The target is an HK97 gp10 family phage protein from Lachnoclostridium.

Target sequence: MWGDAVDVKFDYNDVIANISNELKKIPDGFEREERYALTKIGKVIKSAVEAELDVSDNTDNWKNYDGSMPYRHMRDDVNVTTKKDKSGSSYVVVGGGKLTAYKWHLVNDGTFDSKTGRRIPATRFIDNAMKKMEYKINNIVDELLIKVANGS

Starting binder sequence: MEYRVRSRAEIAGVTVEVRVSDDGPPRIEVMPESIRDVLEYRVRSPAGRARVRRVAAARLGIPL

In silico complex, binder last:
């Protein structure tokens, strides 16, 4: 028994044992909870990207300079998709939808239009979104640990 | 089409990759095996067990 026996609703040794036992049940029992965690992480990534697009793309309500005709903003078109790999494992993809995904290269990395001489500065919104996820992803992993520890 | 890794980050032990292809736009992918790896690390390592104790204490009101 670690520490204080007075408040023994959740023994730390029991937590470790439960997590170890549930990890032994992968692939049979843990896969659903793992998929839920993947989906939640995907939503965190979506939200982080949307927040960076709000900061760096606040004038994207107009037509693009390259003549594309989207009336859908990039921040309104960030999609989370669950896919399976060759081994049958689920993974999560976050990206733009059909109308806006092509803009991701241009807006993130910037571009130079030789016809107009105009530069589109790099926003690096993808890179910046990647920097702002740690505490939320930590929380999702912690939630998964607690679910495993409870043995449900 | 084939996607290749443009960049990779480990965020809270979870591997997140930005992938690109010649034929398609970039996309962000979460590597599922890294979730199991981070859970195993937290069970087996002293640092990981300390984190489990802090999380349990915080969520269940157990003092440490």
């Amino acid at each position: 028994m670690w520490g204080d026996a007075v408040d023994v609703k959740f023994d730390y040794n029991d937590v470790i044992a439960n997590i170890s036992n549930e990890l032994k049940k992968i692939p049979d029992g843990f896969e659903r909870e793992e998929r839920y965690a993947l989906t939640k992480i995907g939503k965190v990534i979506k939200s982080a990207v949307e927040a960076e697009l709000d900061v760096s793309d606040n004038t994207d309500n107009w037509k693009n300079y390259d003549g594309s005709m989207p009336y859908r903003h990039m921040r309104d078109d960030v999609n989370v998709t669950t896919k399976k790999d060759k081994s049958g494992s689920s993974y999560v993809v976050v990206g733009g939808g059909k109308l806006t995904a092509y803009k991701w290269h241009l807006v993130n990395d910037g571009t130079f239009d030789s016809k107009t001489g105009r530069r589109i500065p790099a926003t690096r919104f993808i890179d910046n979104a990647m920097k702002k996820m740690e505490y939320k992803i930590n929380n999702i992993v912690d939630e998964l640990l607690i679910k495993v520890a409870n043995g449900s | 089409m084939e996607y290749r890794v443009r960049s990779r980050a480990e965020i809270a032990g979870v591997t997140v990759e930005v992938r690109v292809s010649d034929d398609g736009p970039p996309r962000i992918e979460v590597m599922p095996e890294s979730i199991r790896d981070v859970l195993e690390y937290r069970v087996r390592s002293p640092a990981g067990r300390a984190r489990v104790r802090r999380v349990a204490a915080a969520r269940l009101g157990i003092p440490l």

All structures and binding changes here are computed predictions, and none has been checked by experiment.

## Round 1: Val14, Glu29 and Leu60

The starting binder, the first template, takes three edits: Val14 to Met, Glu29 to Thr and Leu60 to Ile. Val14 touches target Ile41 and Ile137, Glu29 touches target Tyr91 and Val93, and Leu60 meets target Phe10.

The set is predicted to diminish binding and is dropped. Met14 keeps only target Ile41, Thr29 only target Tyr91, and Ile60 has no lasting partner. Each loses packing, so any could be responsible.

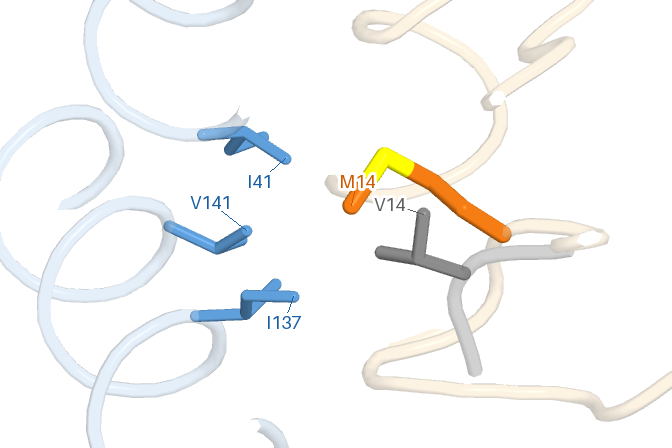
Val14 to Met beside target Ile41, Ile137 and Val141, with the old side chain gray, the new one orange and target residues blue. Dashes in these pictures mark polar contacts in a single prediction; the text goes by what most predictions agree on, which may be fewer bonds.

## Round 2: Glu33

The edit is Glu33 to Leu, at a binder loop position without a stable target contact.

It is predicted to boost binding and enters the template. Leu33 rests against target Glu34. The likely benefit is added nonpolar packing, along with removal of a negative charge beside an acidic residue.

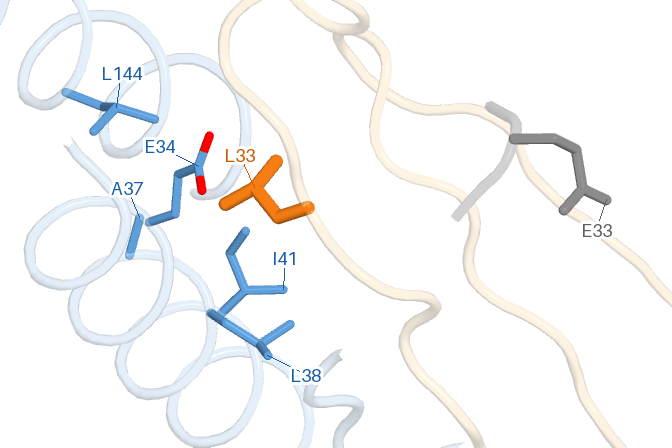
Glu33 to Leu near target Glu34, Leu38 and Ile41, with the old binder overlaid on the new pose.

## Round 3: Ile11

Ile11 to Ala trims a side chain on the binder's first strand that touches target Met133, Glu134 and Ile137.

Predicted binding is essentially unchanged, and Ile11 stays. Alanine still reaches target Glu134 and Ile137, and binder Ala12 picks up Ile137 too, which may offset the lost bulk.

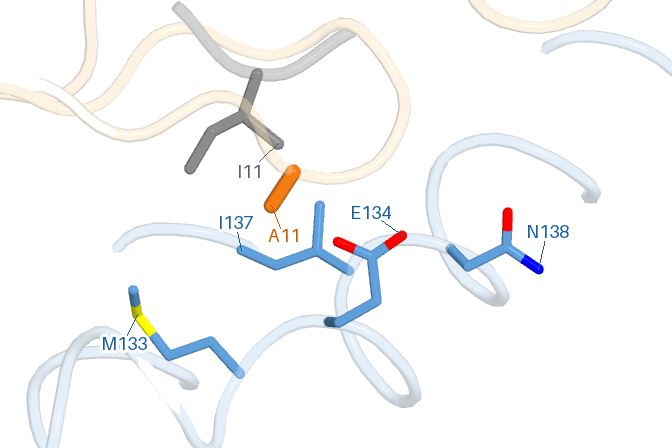
Ile11 to Ala beside target Met133, Glu134 and Ile137.

## Round 4: Val14

Val14 to Thr alters the binder's second strand where it meets target Ile41 and Ile137.

This edit is predicted to diminish binding sharply, so valine remains. Thr14 holds neither contact. Since the two side chains are nearly the same shape, the probable cost is placing a hydroxyl against a hydrophobic patch.

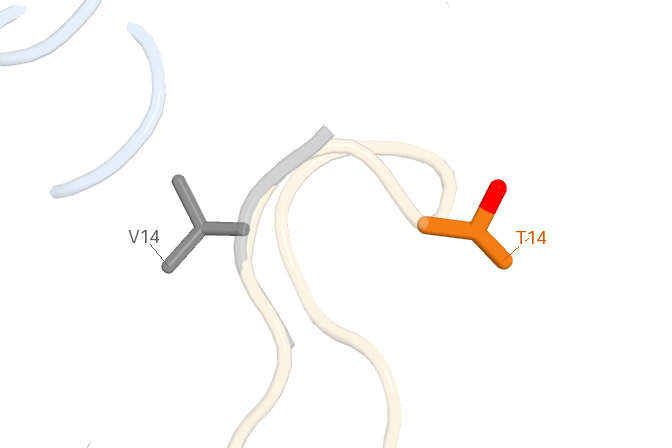
Val14 to Thr, with the old binder overlaid on the new pose.

## Round 5: Leu33

Leu33 to Asn replaces the binder loop residue lying against target Glu34.

The swap is predicted to diminish binding and is discarded. Asn33 finds no consistent partner. Asparagine is also uncharged, which suggests that leucine offers useful nonpolar surface beyond removing the original charge.

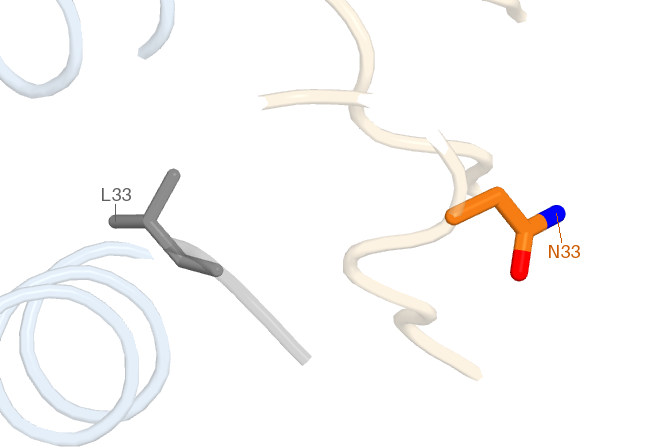
Leu33 to Asn, with the old binder superimposed on the new pose.

## Round 6: Ile35

Next is Ile35 to Lys, in the binder's first helix. The isoleucine touches target Phe30, Glu34, Leu144 and Val148, with a backbone hydrogen bond to Glu34.

Lysine is predicted to diminish binding, and the template stands. The binder shifts, Lys35 touches only target Ile26, and binder Arg6 loses its salt bridge to target Asp109. A charge probably fits poorly in this largely nonpolar site.

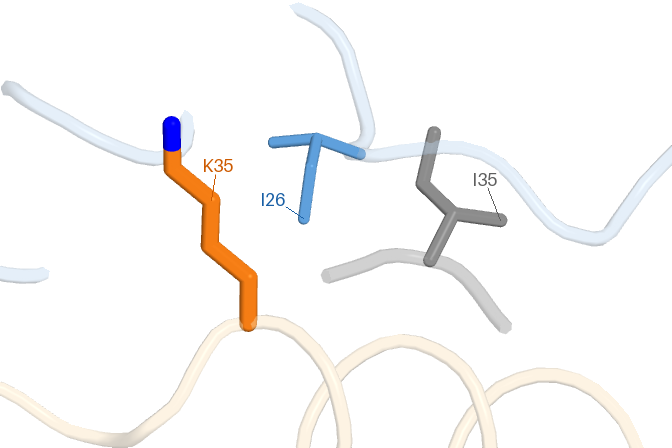
Ile35 to Lys beside target Ile26, with the old binder overlaid on the new pose.

## Round 7: Val38 and Leu60

Val38 to Ala and Leu60 to Ala shorten one side chain in each binder helix. Val38 contacts target Val141 and Leu145, while Leu60 now contacts target Glu22.

Together they are predicted to diminish binding, and neither is kept. Ala38 retains only target Val141, and Ala60 loses touch. Reduced packing at either site could explain the result.

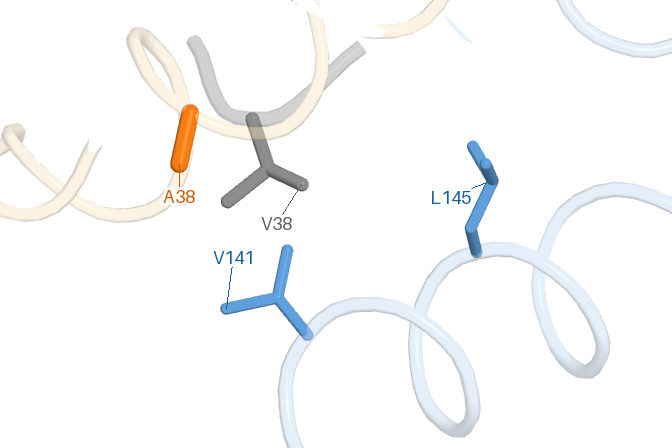
Val38 to Ala beside target Val141 and Leu145.

## Round 8: Pro32 and Arg51

The edits are Pro32 to His and Arg51 to Leu. The loop proline lies against target Ser89, Ser90 and Tyr91. The arginine, in the second helix, touches target Asn138 and forms a salt bridge with target Asp142.

Predicted binding holds level, so the template is unchanged. His32 keeps only target Ser89, while Leu51 meets target Asp142 and Leu145. The new packing may balance the losses.

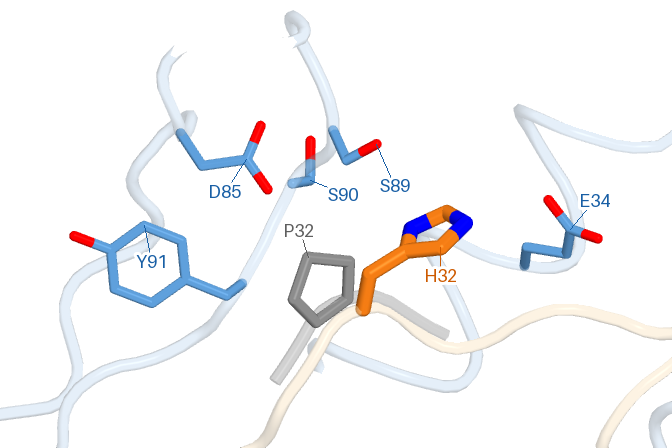
Pro32 to His near target Ser89, Ser90 and Tyr91.

## Round 9: Met31 and Arg53

Met31 to Pro accompanies Arg53 to Glu. The loop methionine only grazes target Leu38 and Tyr91, and the second-helix arginine touches target Phe10.

The pair is predicted to boost binding, and both carry forward. Glu53 keeps target Phe10 and adds packing and a hydrogen bond with target Tyr12, while binder Tyr41 gains a hydrogen bond to target Glu134. Pro31 makes little contact but may stiffen the loop. Either edit could supply the gain.

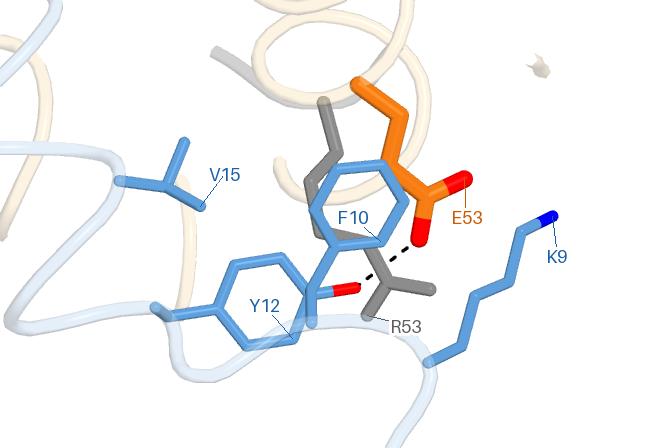
Arg53 to Glu beside target Phe10 and Tyr12.

## Round 10: Val14 and Leu33

This round combines Val14 to Lys with Leu33 to Phe. Val14 sits against target Ile41 and Ile137, and Leu33 against target Glu34 and Leu38.

The combination is predicted to diminish binding and is set aside. Lys14 loses both partners, whereas Phe33 touches target Leu38 and Ile41. Given the threonine result, lysine is the likelier cause, though its effect is not isolated.

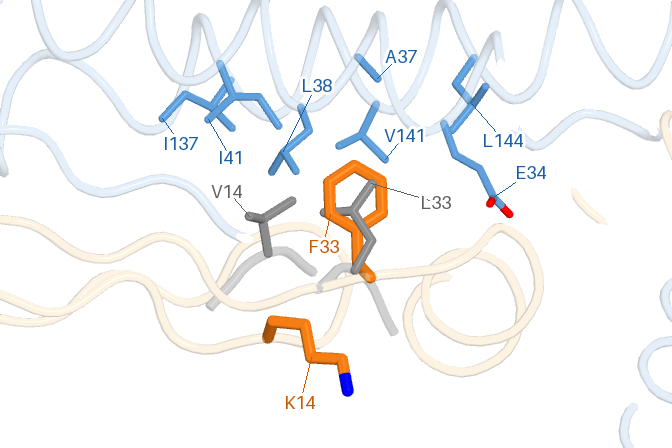
Leu33 to Phe and Val14 to Lys near target Glu34, Leu38, Ile41 and Ile137.

## Round 11: Arg36

Arg36 to Glu reverses a charge in the binder's first helix, where arginine touches target Ile16 and Ala17.

No clear change in binding is predicted, and Arg36 stays. Glu36 keeps target Ile16 and hydrogen-bonds to target Ser20. The sign of the charge seems to matter little here.

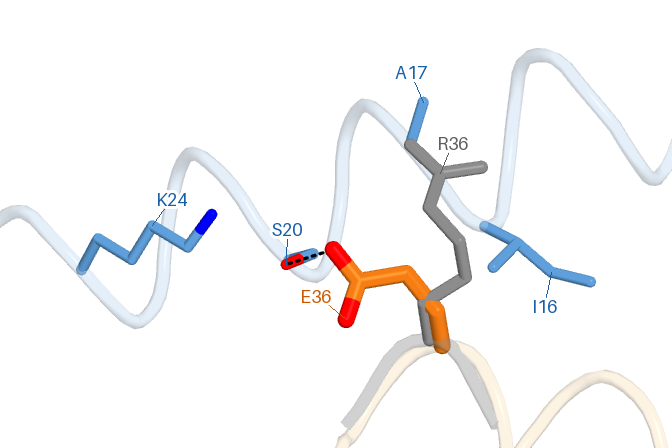
Arg36 to Glu beside target Ile16, Ala17 and Ser20.

## Round 12: Ala12, Pro26 and Glu29

The binder receives Ala12 to Trp, Pro26 to Thr and Glu29 to Phe. Ala12 touches target Ile137 and Asn138, Pro26 touches target Trp104 and His105, and Glu29 touches target Val93.

These edits are predicted to diminish binding and are dropped. Trp12 hydrogen-bonds to target Glu134, but binder Tyr41 loses its own bond there. Phe29 adds target Tyr91, while Thr26 only brushes the surface. The losses may outweigh the new aromatic contacts.

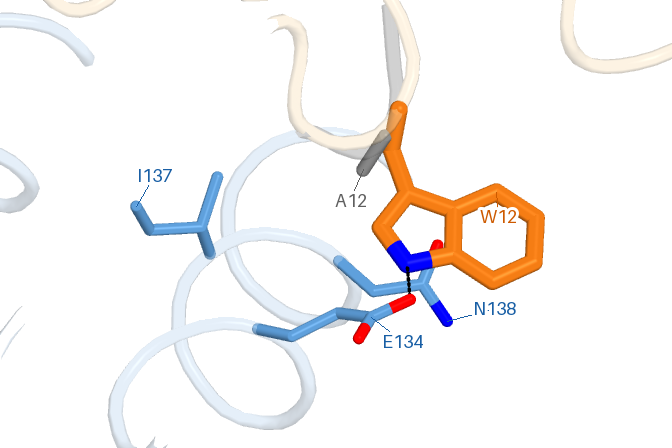
Ala12 to Trp beside target Glu134, Ile137 and Asn138.

## Round 13: Val38, Glu40 and Arg49

The binder's helices take Val38 to Ile, Glu40 to Trp and Arg49 to Met. Val38 contacts target Val141 and Leu145, Glu40 skims target Ile16, and Arg49 leans on target Tyr12.

The trio is predicted to diminish binding, leaving the template as it is. Ile38 keeps only target Leu145, and neither Trp40 nor Met49 settles on the target. Extra hydrophobic bulk apparently offers little without a surface to fit.

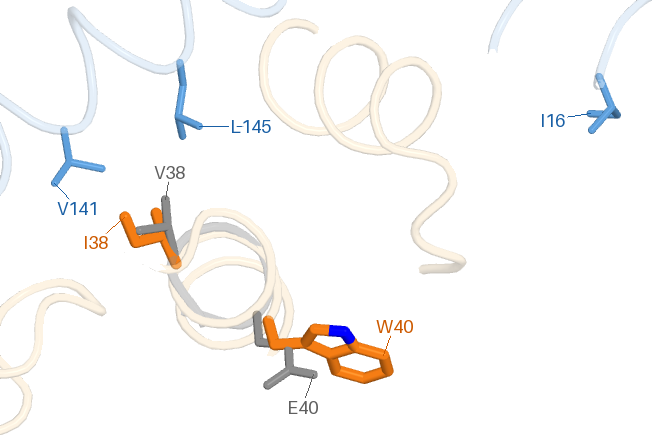
Val38 to Ile and Glu40 to Trp near target Ile16, Val141 and Leu145.

## Round 14: Ile35 and Leu39

Ile35 to Thr and Leu39 to Val shrink two first-helix residues. Ile35 now touches target Leu23 and Phe30, and Leu39 touches target Ile16, Ile19 and Leu145.

The smaller pair is predicted to diminish binding and is not retained. Thr35 hydrogen-bonds to target Glu34 and touches target Val148, while Val39 meets target Leu23, Lys24 and Leu145. The new polar bonds probably fail to repay the disturbed hydrophobic packing.

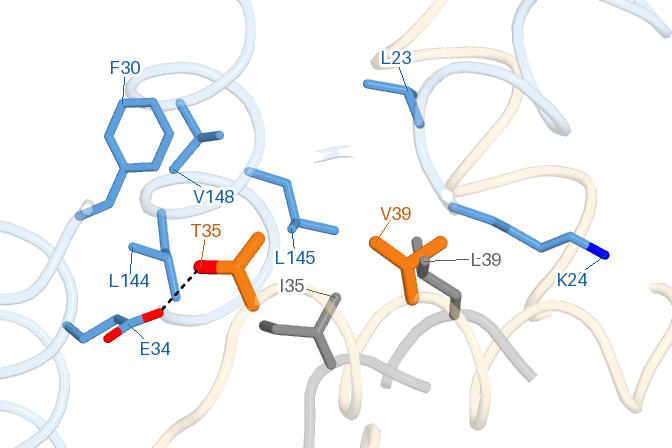
Ile35 to Thr and Leu39 to Val near target Leu23, Phe30, Glu34 and Leu145.

## Round 15: Pro31, Leu60 and Leu64

The edits are Pro31 to Asp, Leu60 to Val and Leu64 to Val. Pro31 lightly brushes target Leu38, Ser90 and Tyr91, Leu60 rests on target Asn18, Ile19 and Glu22, and Leu64 has no regular partner.

This variant is predicted to diminish binding, so the template holds. The binder repositions, and none of the new residues keeps a target contact. A looser loop or shorter reach at position 60 may contribute.

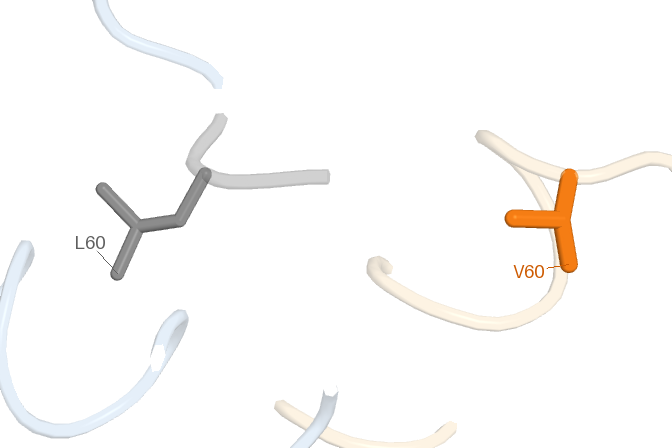
Leu60 to Val, with the old binder overlaid on the new pose.

## Round 16: Glu29 and Arg59

Glu29 to Gln comes with Arg59 to His. Glu29, on the third strand, touches target Val93. Arg59, in the second helix, touches target Ile26 and Val148 and hydrogen-bonds to the latter's backbone.

The two are predicted to diminish binding and are discarded. Gln29 adds target Tyr91, while His59 moves to target Ala149 and Ser152 without the hydrogen bond. These contacts do not clearly explain the decline.

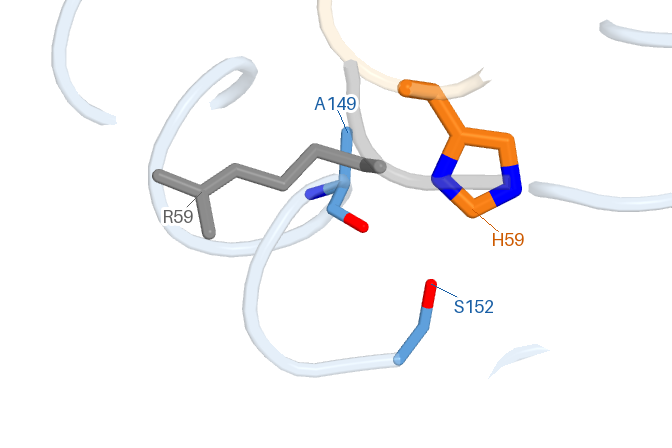
Arg59 to His beside target Ala149 and Ser152, with the old binder superimposed on the new pose.

## Round 17: Pro26, Arg51 and Arg59

The binder takes Pro26 to Gln, Arg51 to Leu and Arg59 to Val. Pro26 touches target Trp104 and His105. Arg51 pairs with target Asp142 and touches target Leu145 and Ile146, and Arg59 contacts target Ile26 and Val148.

Together the edits are predicted to boost binding, and all join the template. Gln26 meets target His105 and Ile126, and Val59 meets target Glu22. Leu51 lies against the arginine's former partners, while binder Arg42 takes over the salt bridge to target Asp142. That handover may preserve the charge pairing, but Leu51 also appears in the neutral pair of round 8, and no single edit can be credited.

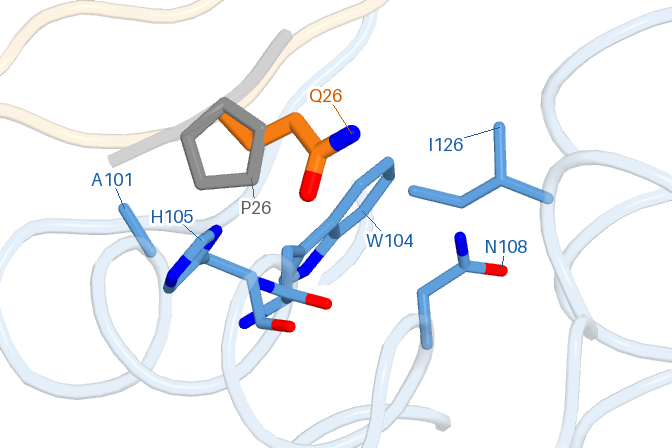
Pro26 to Gln beside target Trp104, His105 and Ile126.

## Round 18: Arg36

Arg36 to Phe puts a ring where the binder's arginine touches target Ile16.

Binding is predicted to stay about the same, and arginine remains. Phe36 touches target Ile16 and Ala17. With basic, acidic and aromatic residues faring alike, this position probably lies at a tolerant edge.

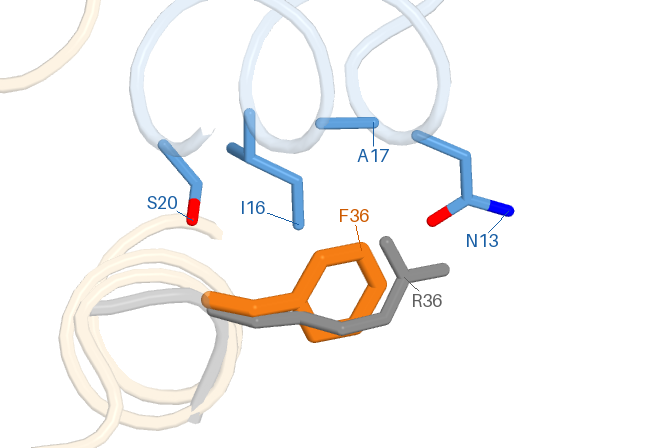
Arg36 to Phe beside target Ile16, Ala17 and Ser20.

## Final design and what the predictions favor

The best design is the template from round 17, predicted to bind far better than the start. It carries Pro26 to Gln, Met31 to Pro, Glu33 to Leu, Arg51 to Leu, Arg53 to Glu and Arg59 to Val.

Final binder sequence: MEYRVRSRAEIAGVTVEVRVSDDGPQRIEVPPLSIRDVLEYRVRSPAGRALVERVAAAVLGIPL

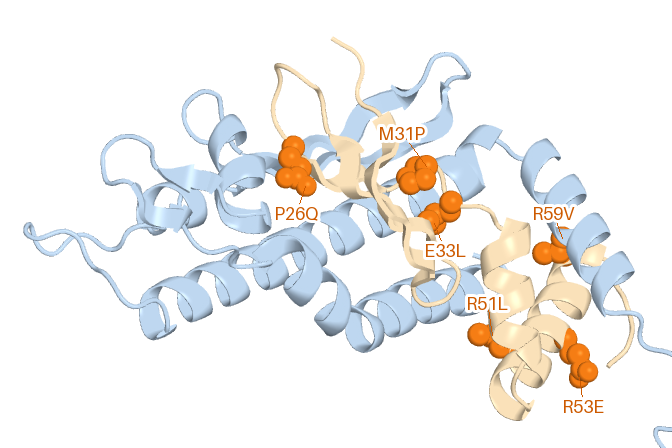
The final complex, with the target pale blue, the binder pale orange and side chains that differ from the start as orange spheres.

The predictions favor a binder that pairs with the target's strand and surrounds that pairing with well-fitted nonpolar side chains. Binder Ile28 and Val30 make backbone hydrogen bonds to target Val94 and Val92. Single edits most clearly support binder Val14 against target Ile41 and Ile137, Leu33 against target Glu34 and Leu38, and Ile35 against target Phe30.

Grouped edits give less certain support for aliphatic residues at binder positions 38, 39, 51 and 60, covering target Ile19, Val141 and Leu145, and for Gln26, Pro31 and Val59. The favored polar links join binder Arg6 to target Asp109, Tyr41 to target Glu134, Arg42 to target Asp142 and Glu53 to target Tyr12.

Binder position 36 accepts varied chemistry, and position 11 tolerates alanine. The predictions disfavor polar or charged side chains at binder positions 14, 33 and 35 and, more tentatively, shortening the helix residues at 38, 39 and 60 or adding bulk that finds no partner.